Mutating a nanobody against PRTRC system protein E

The starting design is a 115-residue nanobody that sits across strands and helices of PRTRC system protein E from Bryobacterales, possibly one domain of that protein.

Target: MDLKVYYQKLRETEGAISEPFVVIISLPTPDGGRAGLAAEAPKEVAARMIVNGRARLATEEEAEQFREATARAQRAAEEAALAERIQVTVVTEAEAKKGQGGPQAIRGK

Starting design: QVQLQESGGGLVQPGGSLRLSCAASGSDISIYTVGWYRQPPGKQREWVATIITPSTKQYADSVKGRFAISRDNAKNTVYLQMNDLKPEDTAVYYCNAHRGRSESWGQGTQVTVSS

Predicted complex (target, then binder):
């Protein structure tokens, strides 16, 4: 691809993306990359992947589904980490009675 | 919520190298889109590099071929290897982790390249 044409397409593609981060969907590639995987990428990355034929923009429905699934997974991971901190804090409190304060409260989401 | 701490900045001569580290805690860094950004003196923050998967890495044109982003899942850390540094690379470097509605920034590490 001509570098002039490539950079023109890149600027146009990036300029059409108003959000700083967008959801993209992977496309099949000759090297066997998996198609249909969703990821959230900064617009600079999204534009490059789109112009190179490695991804497309997610539809609104796909983006919403990705963000909902991500929010559920994030909440579950935070709950698991909190449960682990409760166990660690009990052990650390017993040891910290010898000299040091424990860790701070964790923000839940 | 993931917490990020950058390190590895410093003063270096033109042509030199530095490796920046972005250590994550509170969550597994491998589920995030992780990027390096920089803010040169008196300028807006600009994108430098992003890693999504080990095979999905992207770079700003100004650093392509000189910088390499990588991830070590065992250490829960993302790196930016910076080679052939130039005065224009002088900036505060920030790492960012983004997944859905969750976004975290580190505090930044100063990189100064002076002739």
């Amino acid at each position: 691809m001509d570098l002039k044409v490539y950079y023109q397409k890149l600027r146009e593609t990036e300029g059409a993306i108003s959000e700083p981060f967008v959801v993209i969907i992977s496309l099949p590639t000759p090297d066997g990359g998996r198609a249909g995987l969703a990821a959230e990428a900064p617009k600079e990355v999204a534009a490059r992947m789109i112009v190179n034929g490695r991804a497309r923009l997610a539809t609104e429905e796909e983006a919403e589904q990705f963000r909902e699934a991500t929010a559920r997974a994030q909440r579950a991971a935070e709950e698991a980490a909190l449960a682990e901190r409760i166990q660690v804090t009990v052990v650390t409190e017993a040891e910290a009675k010898k000299g040091q304060g424990g860790p701070q409260a964790i923000r839940g989401k | 919520q993931v917490q990020l701490q950058e390190s590895g900045g410093g003063l270096v001569q033109p042509g030199g190298s530095l490796r920046l580290s972005c250590a994550a805690s509170g969550s597994d860094i491998s589920i995030y889109t992780v990027g390096w950004y920089r803010q040169p003196p008196g300028k807006q923050r600009e994108w430098v590099a992003t890693i999504i998967t080990p095979s999905t890495k992207q770079y700003a044109d100004s650093v392509k071929g000189r910088f390499a982003i990588s991830r070590d899942n065992a250490k829960n850390t993302v790196y930016l290897q910076m080679n052939d540094l130039k005065p224009e690379d002088t900036a505060v470097y920030y790492c960012n982790a983004h997944r859905g509605r969750s976004e975290s920034w580190g505090q930044g590490t100063q990189v100064t390249v002076s002739s």

The binder's Thr33, His98 and Gly100 hydrogen-bond to target Glu40, and His98 also lies against target Phe21. Binder residues Trp47, Thr50, Thr56 and Gln58 cover the target helix bearing Val45 and Met49, while framework Asp61 forms a salt bridge with target Arg48. All structures and outcomes here are a model's predictions, unverified by experiment. Each variant is made from, and compared with, the working design, meaning the best one so far.

1. T33V and Y59R replace a threonine that hydrogen-bonds to the backbone of target Glu40 and a tyrosine that grazes target Arg48. Predicted binding is reduced, and no reliable pose emerges. Valine has threonine's shape without its hydroxyl, so a lost hydrogen bond may contribute.

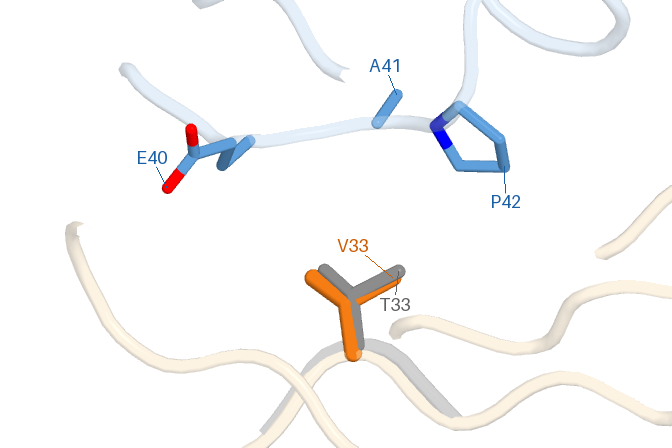
T33V overlaid on the earlier pose, with the old side chain gray, the new one orange, and target Glu40, Ala41 and Pro42 blue. These views use one predicted model apiece and draw its polar contacts as dashes; some don't hold up in repeat predictions, and the text doesn't count them.

2. Y32R and S102T change a CDR1 tyrosine that brushes target Gln74 and a CDR3 serine with no lasting contact. The variant underperforms in silico. Its placement is uncertain, so contacts cannot explain why.

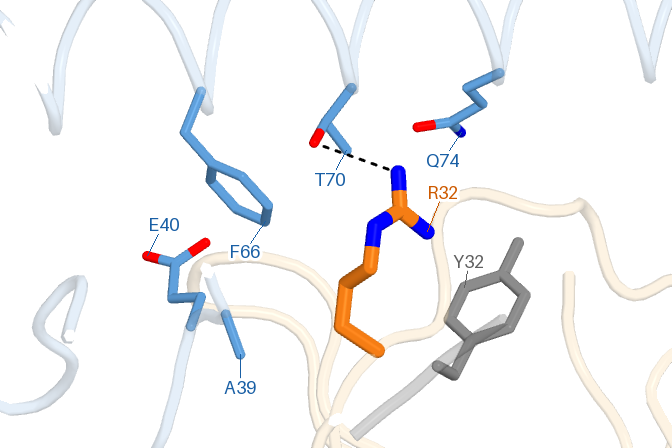
Y32R with target Glu40, Thr70 and Gln74.

3. Q58L alters a CDR2 glutamine resting on target Val45 and Met49, and N96V an asparagine at the edge of target Phe21. This pair is predicted to bind more weakly. Greasier side chains might seem to suit such neighbors, but there is no dependable pose to interpret.

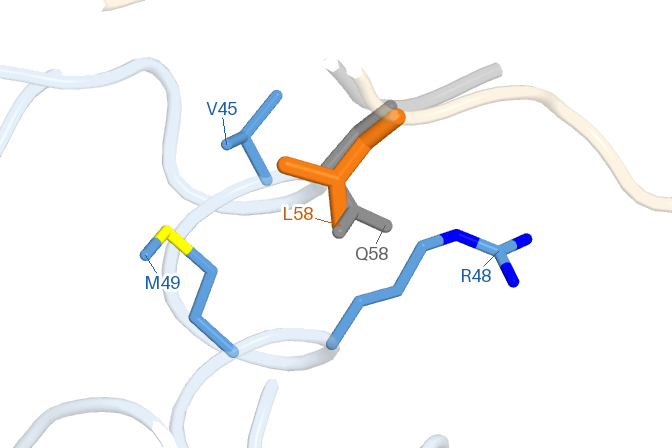
Q58L with target Val45, Arg48 and Met49.

4. D28T changes a CDR1 aspartate with no stable partner, and I52L a CDR2 isoleucine loosely touching target Ala39, Ala41 and Val45. Predicted binding is greatly improved, and this becomes the working design. Leu52 settles against target Ala41, while Thr28 just reaches target Ala77. Leucine branches farther from the backbone and may fit the small alanine better, though neither mutation is tested alone.

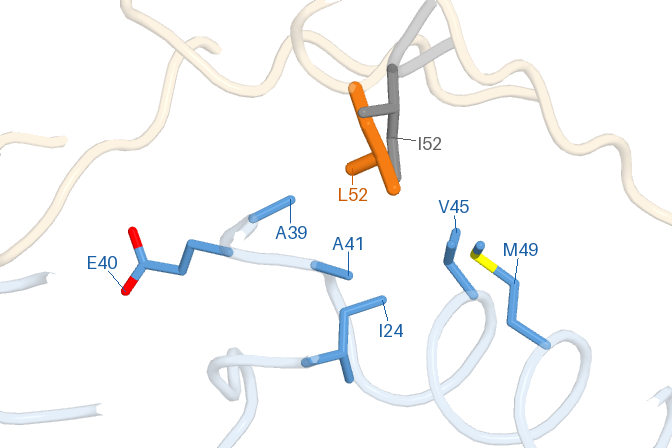
I52L with target Ala39, Ala41 and Val45.

5. L52P and E103R replace that leucine on target Ala41 and a CDR3 glutamate skimming target Phe21. The variant is predicted to bind much more weakly and cannot be placed with confidence. Proline may distort CDR2, and the charge reversal could also matter.

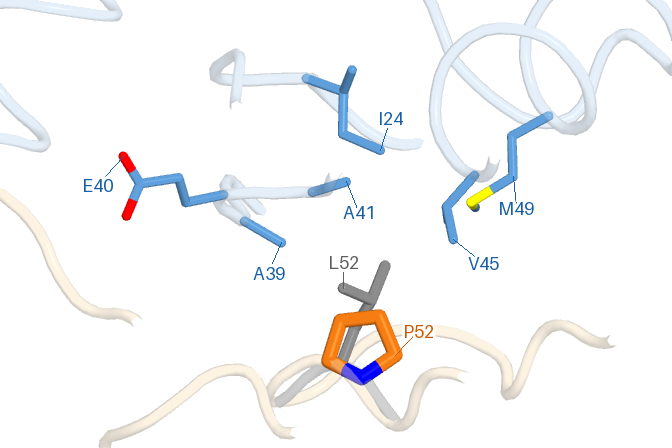
L52P overlaid on the earlier pose, with target Ala39, Ala41 and Val45.

6. G26P and I31R change a CDR1 glycine faintly touching target Glu78 and Ala81 and an isoleucine lying on target Gln74. Predicted binding is essentially unchanged, so neither is kept. Pro26 has no steady partner and Arg31 only grazes target Ala73, suggesting that the isoleucine's packing is dispensable in this design.

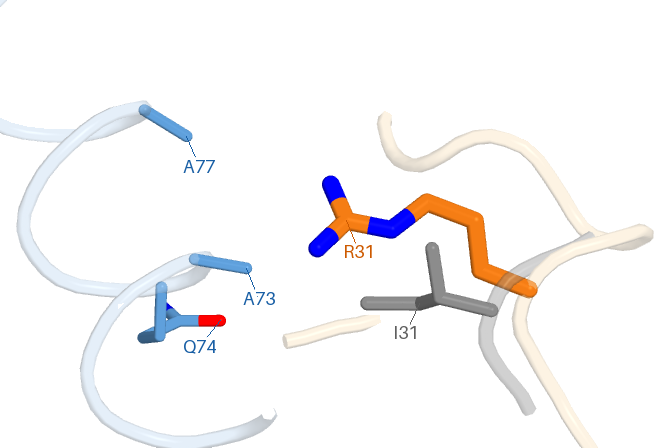
I31R with target Ala73, Gln74 and Ala77.

7. G26L and T28H replace the same glycine and the threonine just reaching target Ala77. The variant performs about equally in silico, and the working design stays. His28 rests on target Ala77 and Leu26 brushes target Glu78, contacts that apparently add little.

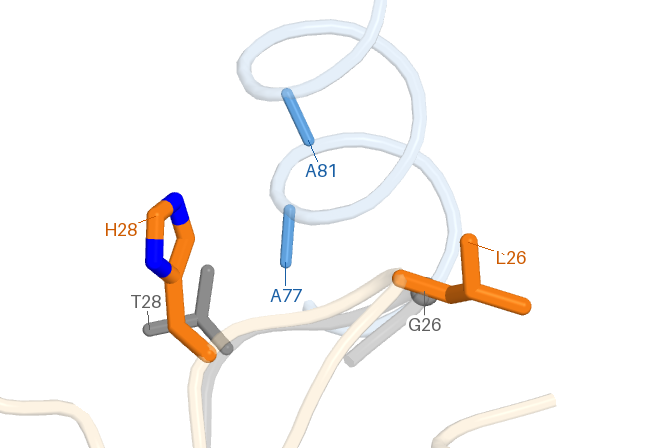
T28H and G26L with target Ala77 and Ala81.

8. P54D changes a CDR2 proline without steady contact, and R99G removes a CDR3 side chain lying on target Thr70. The result is predicted to bind far more tightly, and both carry forward. The Gly99 backbone hydrogen-bonds to target Gln74, while Asp54 only skims target Leu37. Binder Tyr32 now packs against target Gln74, Leu52 reaches target Met49, and Arg101 forms a salt bridge with target Glu64. Shedding the bulky arginine plausibly lets CDR3 settle against the helix, although Asp54 may contribute.

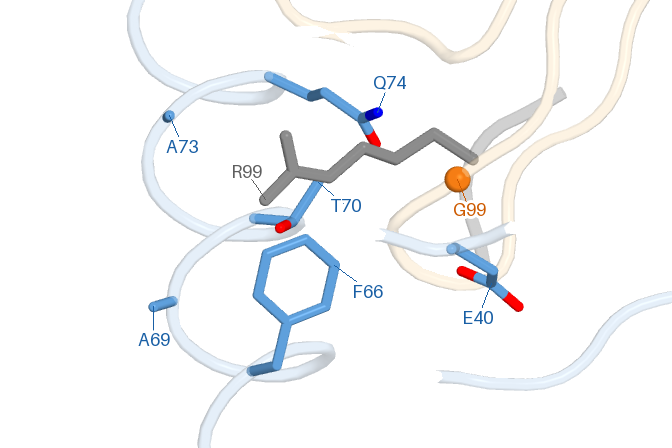
R99G with target Thr70, Ala73 and Gln74.

9. L52P and T56L alter the leucine now covering target Ala41, Val45 and Met49 and a threonine on that same methionine. Predicted binding is reduced. Leu56 meets target Ser26 and Met49, but Pro52 makes only glancing contacts. Binder Trp47 loses target Glu44, and Thr50 loses target Pro42. Both proline variants are consistent with a need for leucine's reach here.

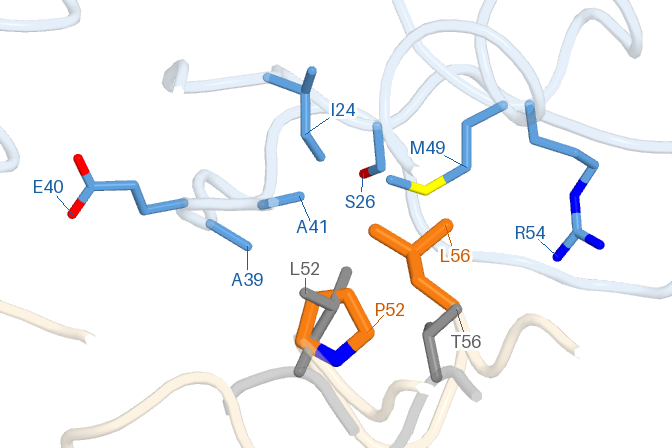
L52P and T56L with target Ser26, Ala41 and Met49.

10. Y32Q and S102N replace the tyrosine packed against target Gln74 and a serine lightly touching it. Predicted binding holds about level, and neither is adopted. Both new amides hydrogen-bond to that glutamine, and Thr28 gains packing on target Ala77. However, Gly99 loses its hydrogen bond and Leu52 leaves target Val45, so gains and losses may cancel.

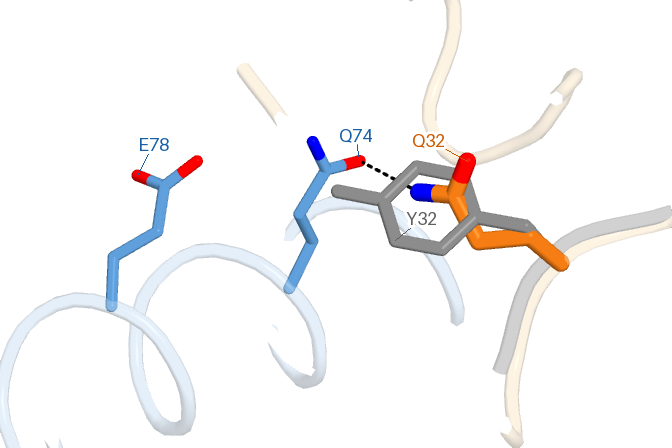
Y32Q with target Gln74 and Glu78.

11. T50I and L52Q change the CDR2 threonine on target Pro42 and Val45 and the leucine on target Ala41, Val45 and Met49. The variant underperforms badly in silico. Ile50 makes only light contact, and Gln52 lies on target Ala39. Binder Trp47, Thr56 and Asp61 each lose a contact, and binder Lys64 approaches the like-charged target Arg54. Added bulk and misplaced polarity probably unseat this face from the hydrophobic patch.

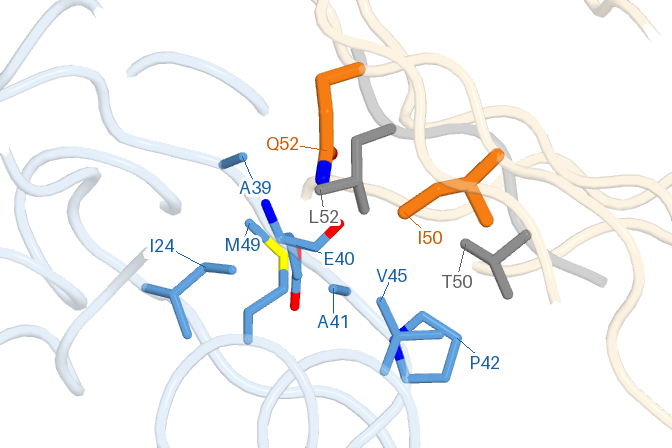
L52Q and T50I with target Ala39, Pro42 and Val45.

12. T33D and S102N replace the threonine bonded to the backbone of target Glu40 and the serine near target Gln74. Predicted binding is sharply reduced, with no trustworthy pose. Since S102N was tolerated in variant 10, suspicion falls on Asp33, which would put a negative charge beside the glutamate.

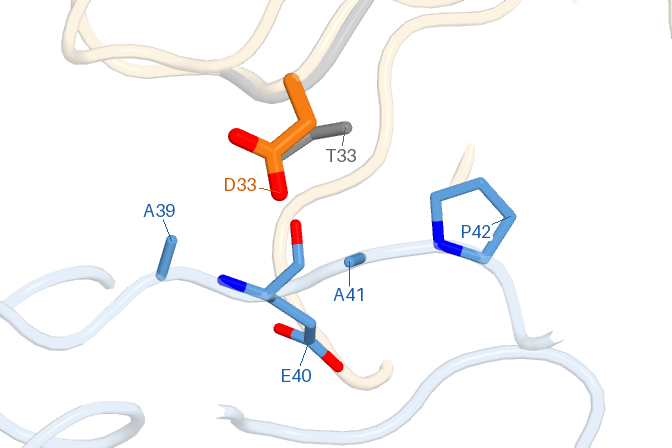
T33D overlaid on the earlier pose, with target Ala39, Glu40 and Pro42.

13. G99R and R101S change the glycine bonded to target Gln74 and the arginine paired with target Glu64. This variant is predicted to bind far more weakly. Arg99 packs against and hydrogen-bonds to target Thr70, but both original links vanish, and binder Tyr32, Trp47 and Leu52 lose packing. Restored bulk, the missing salt bridge or both could be responsible.

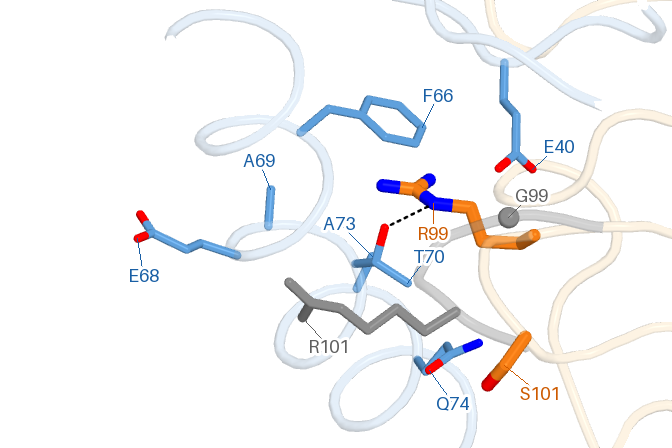
G99R and R101S with target Glu68, Thr70 and Gln74.

14. S27D alters a CDR1 serine skirting target Gln74, Ala77, Glu78 and Ala81, and E103Y the glutamate near target Phe21. In silico, the pair underperforms by a wide margin. Tyr103 finds no stable partner, and Asp27 sits close to target Glu78, where repulsion is a likely cost.

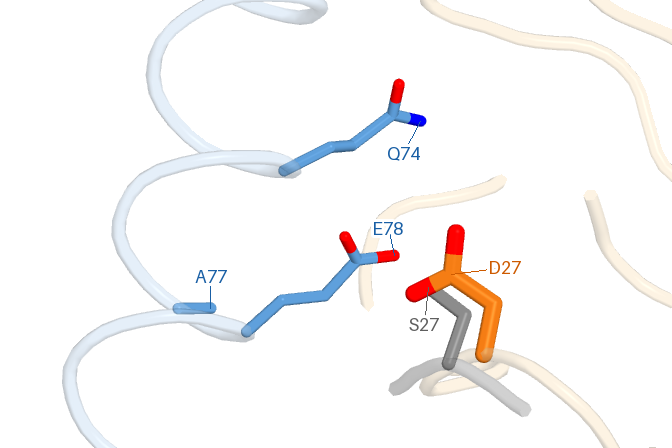
S27D with target Gln74, Ala77 and Glu78.

15. I31T and G99R replace the isoleucine on target Ala73 and Gln74 and the glycine bonded to that glutamine. Predicted binding is greatly reduced. Thr31 loses steady contact, Arg99 lies across target Thr70 and Gln74, and binder Gln1, Tyr32 and Leu52 each lose an interaction. Arg101 is retained this time, which strengthens the case against Arg99 without isolating it.

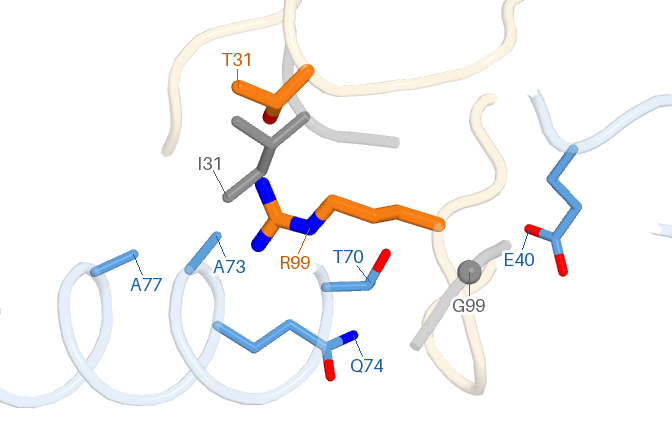
G99R and I31T with target Thr70, Ala73 and Gln74.

16. I31L and E103D change that isoleucine on target Ala73 and Gln74 and the glutamate skimming target Phe21. The variant outperforms the working design in silico and replaces it. Leu31 keeps both packing contacts and adds a backbone hydrogen bond to target Gln74, while Asp103 remains peripheral and Leu52 loses target Met49. Leucine's different branching may position the CDR1 backbone better, though Asp103 could share the credit.

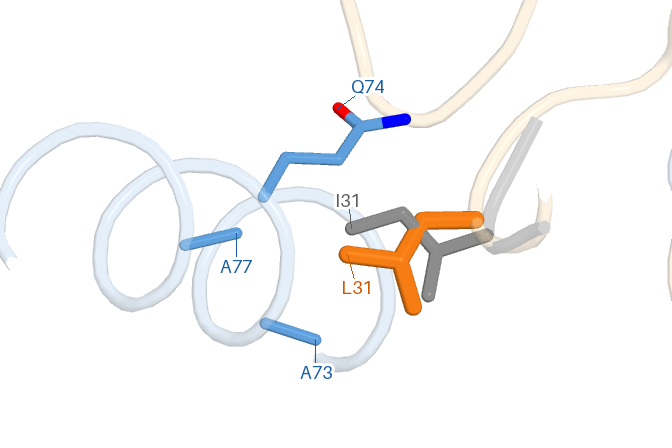
I31L with target Ala73, Gln74 and Ala77.

17. L31S and R101S replace the leucine on target Ala73 and Gln74 and the arginine bridging to target Glu64. Weaker binding is predicted. Ser31 keeps the backbone bond but not the packing, and Ser101 merely brushes target Ala71. Leu52 regains target Met49, while Gly99 loses its hydrogen bond. The serines are probably too short to replace the packing and salt bridge.

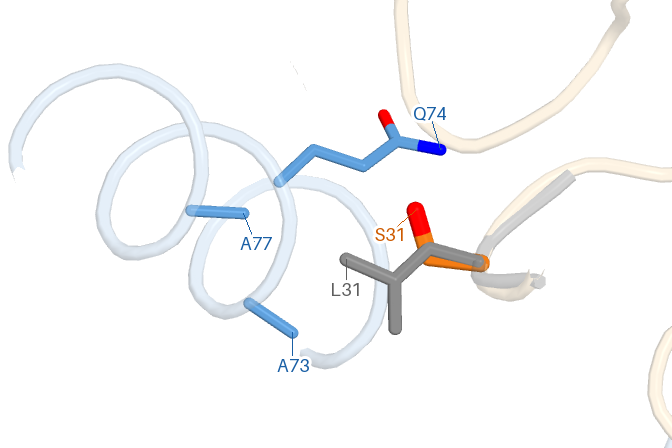
L31S with target Ala73, Gln74 and Ala77.

The best design overall is variant 16, which carries D28T, I31L, I52L, P54D, R99G and E103D. Its interface is modelled with confidence, and it is predicted to bind far more tightly than the starting design.

Final design: QVQLQESGGGLVQPGGSLRLSCAASGSTISLYTVGWYRQPPGKQREWVATILTDSTKQYADSVKGRFAISRDNAKNTVYLQMNDLKPEDTAVYYCNAHGGRSDSWGQGTQVTVSS

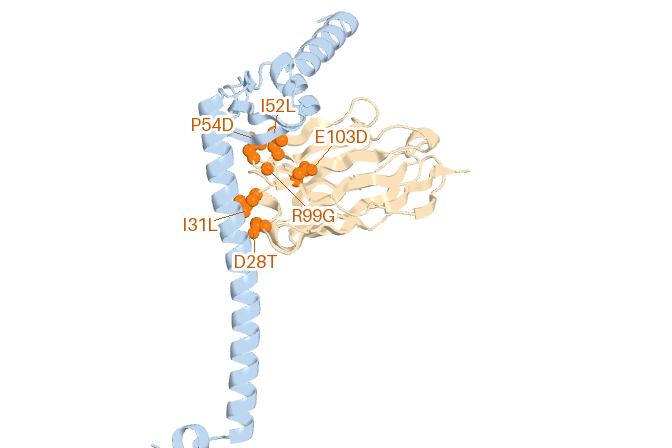
The final complex, with the target pale blue, the binder pale orange and side chains that differ from the start as orange spheres.

The predictions favor a binder that engages three parts of this target, although paired mutations make each single-residue preference an inference. At target Glu40, they favor the small hydroxyl side chain of binder Thr33, alongside the unmutated His98. Over the target's hydrophobic patch around Ala41 and Val45, they favor leucine at binder position 52 and compact threonine at 50, flanked by Trp47, Thr56, Gln58 and the Asp61 salt bridge. Along the target helix bearing Gln74, they favor leucine at binder position 31 and glycine at 99, both bonding through their backbones, with Arg101 reaching target Glu64.

They disfavor valine or aspartate at binder position 33, proline or glutamine at 52, arginine at 99, serine at 101, and a negative charge at 27 next to target Glu78. Close fit appears to matter more than new contacts gained at the expense of existing ones.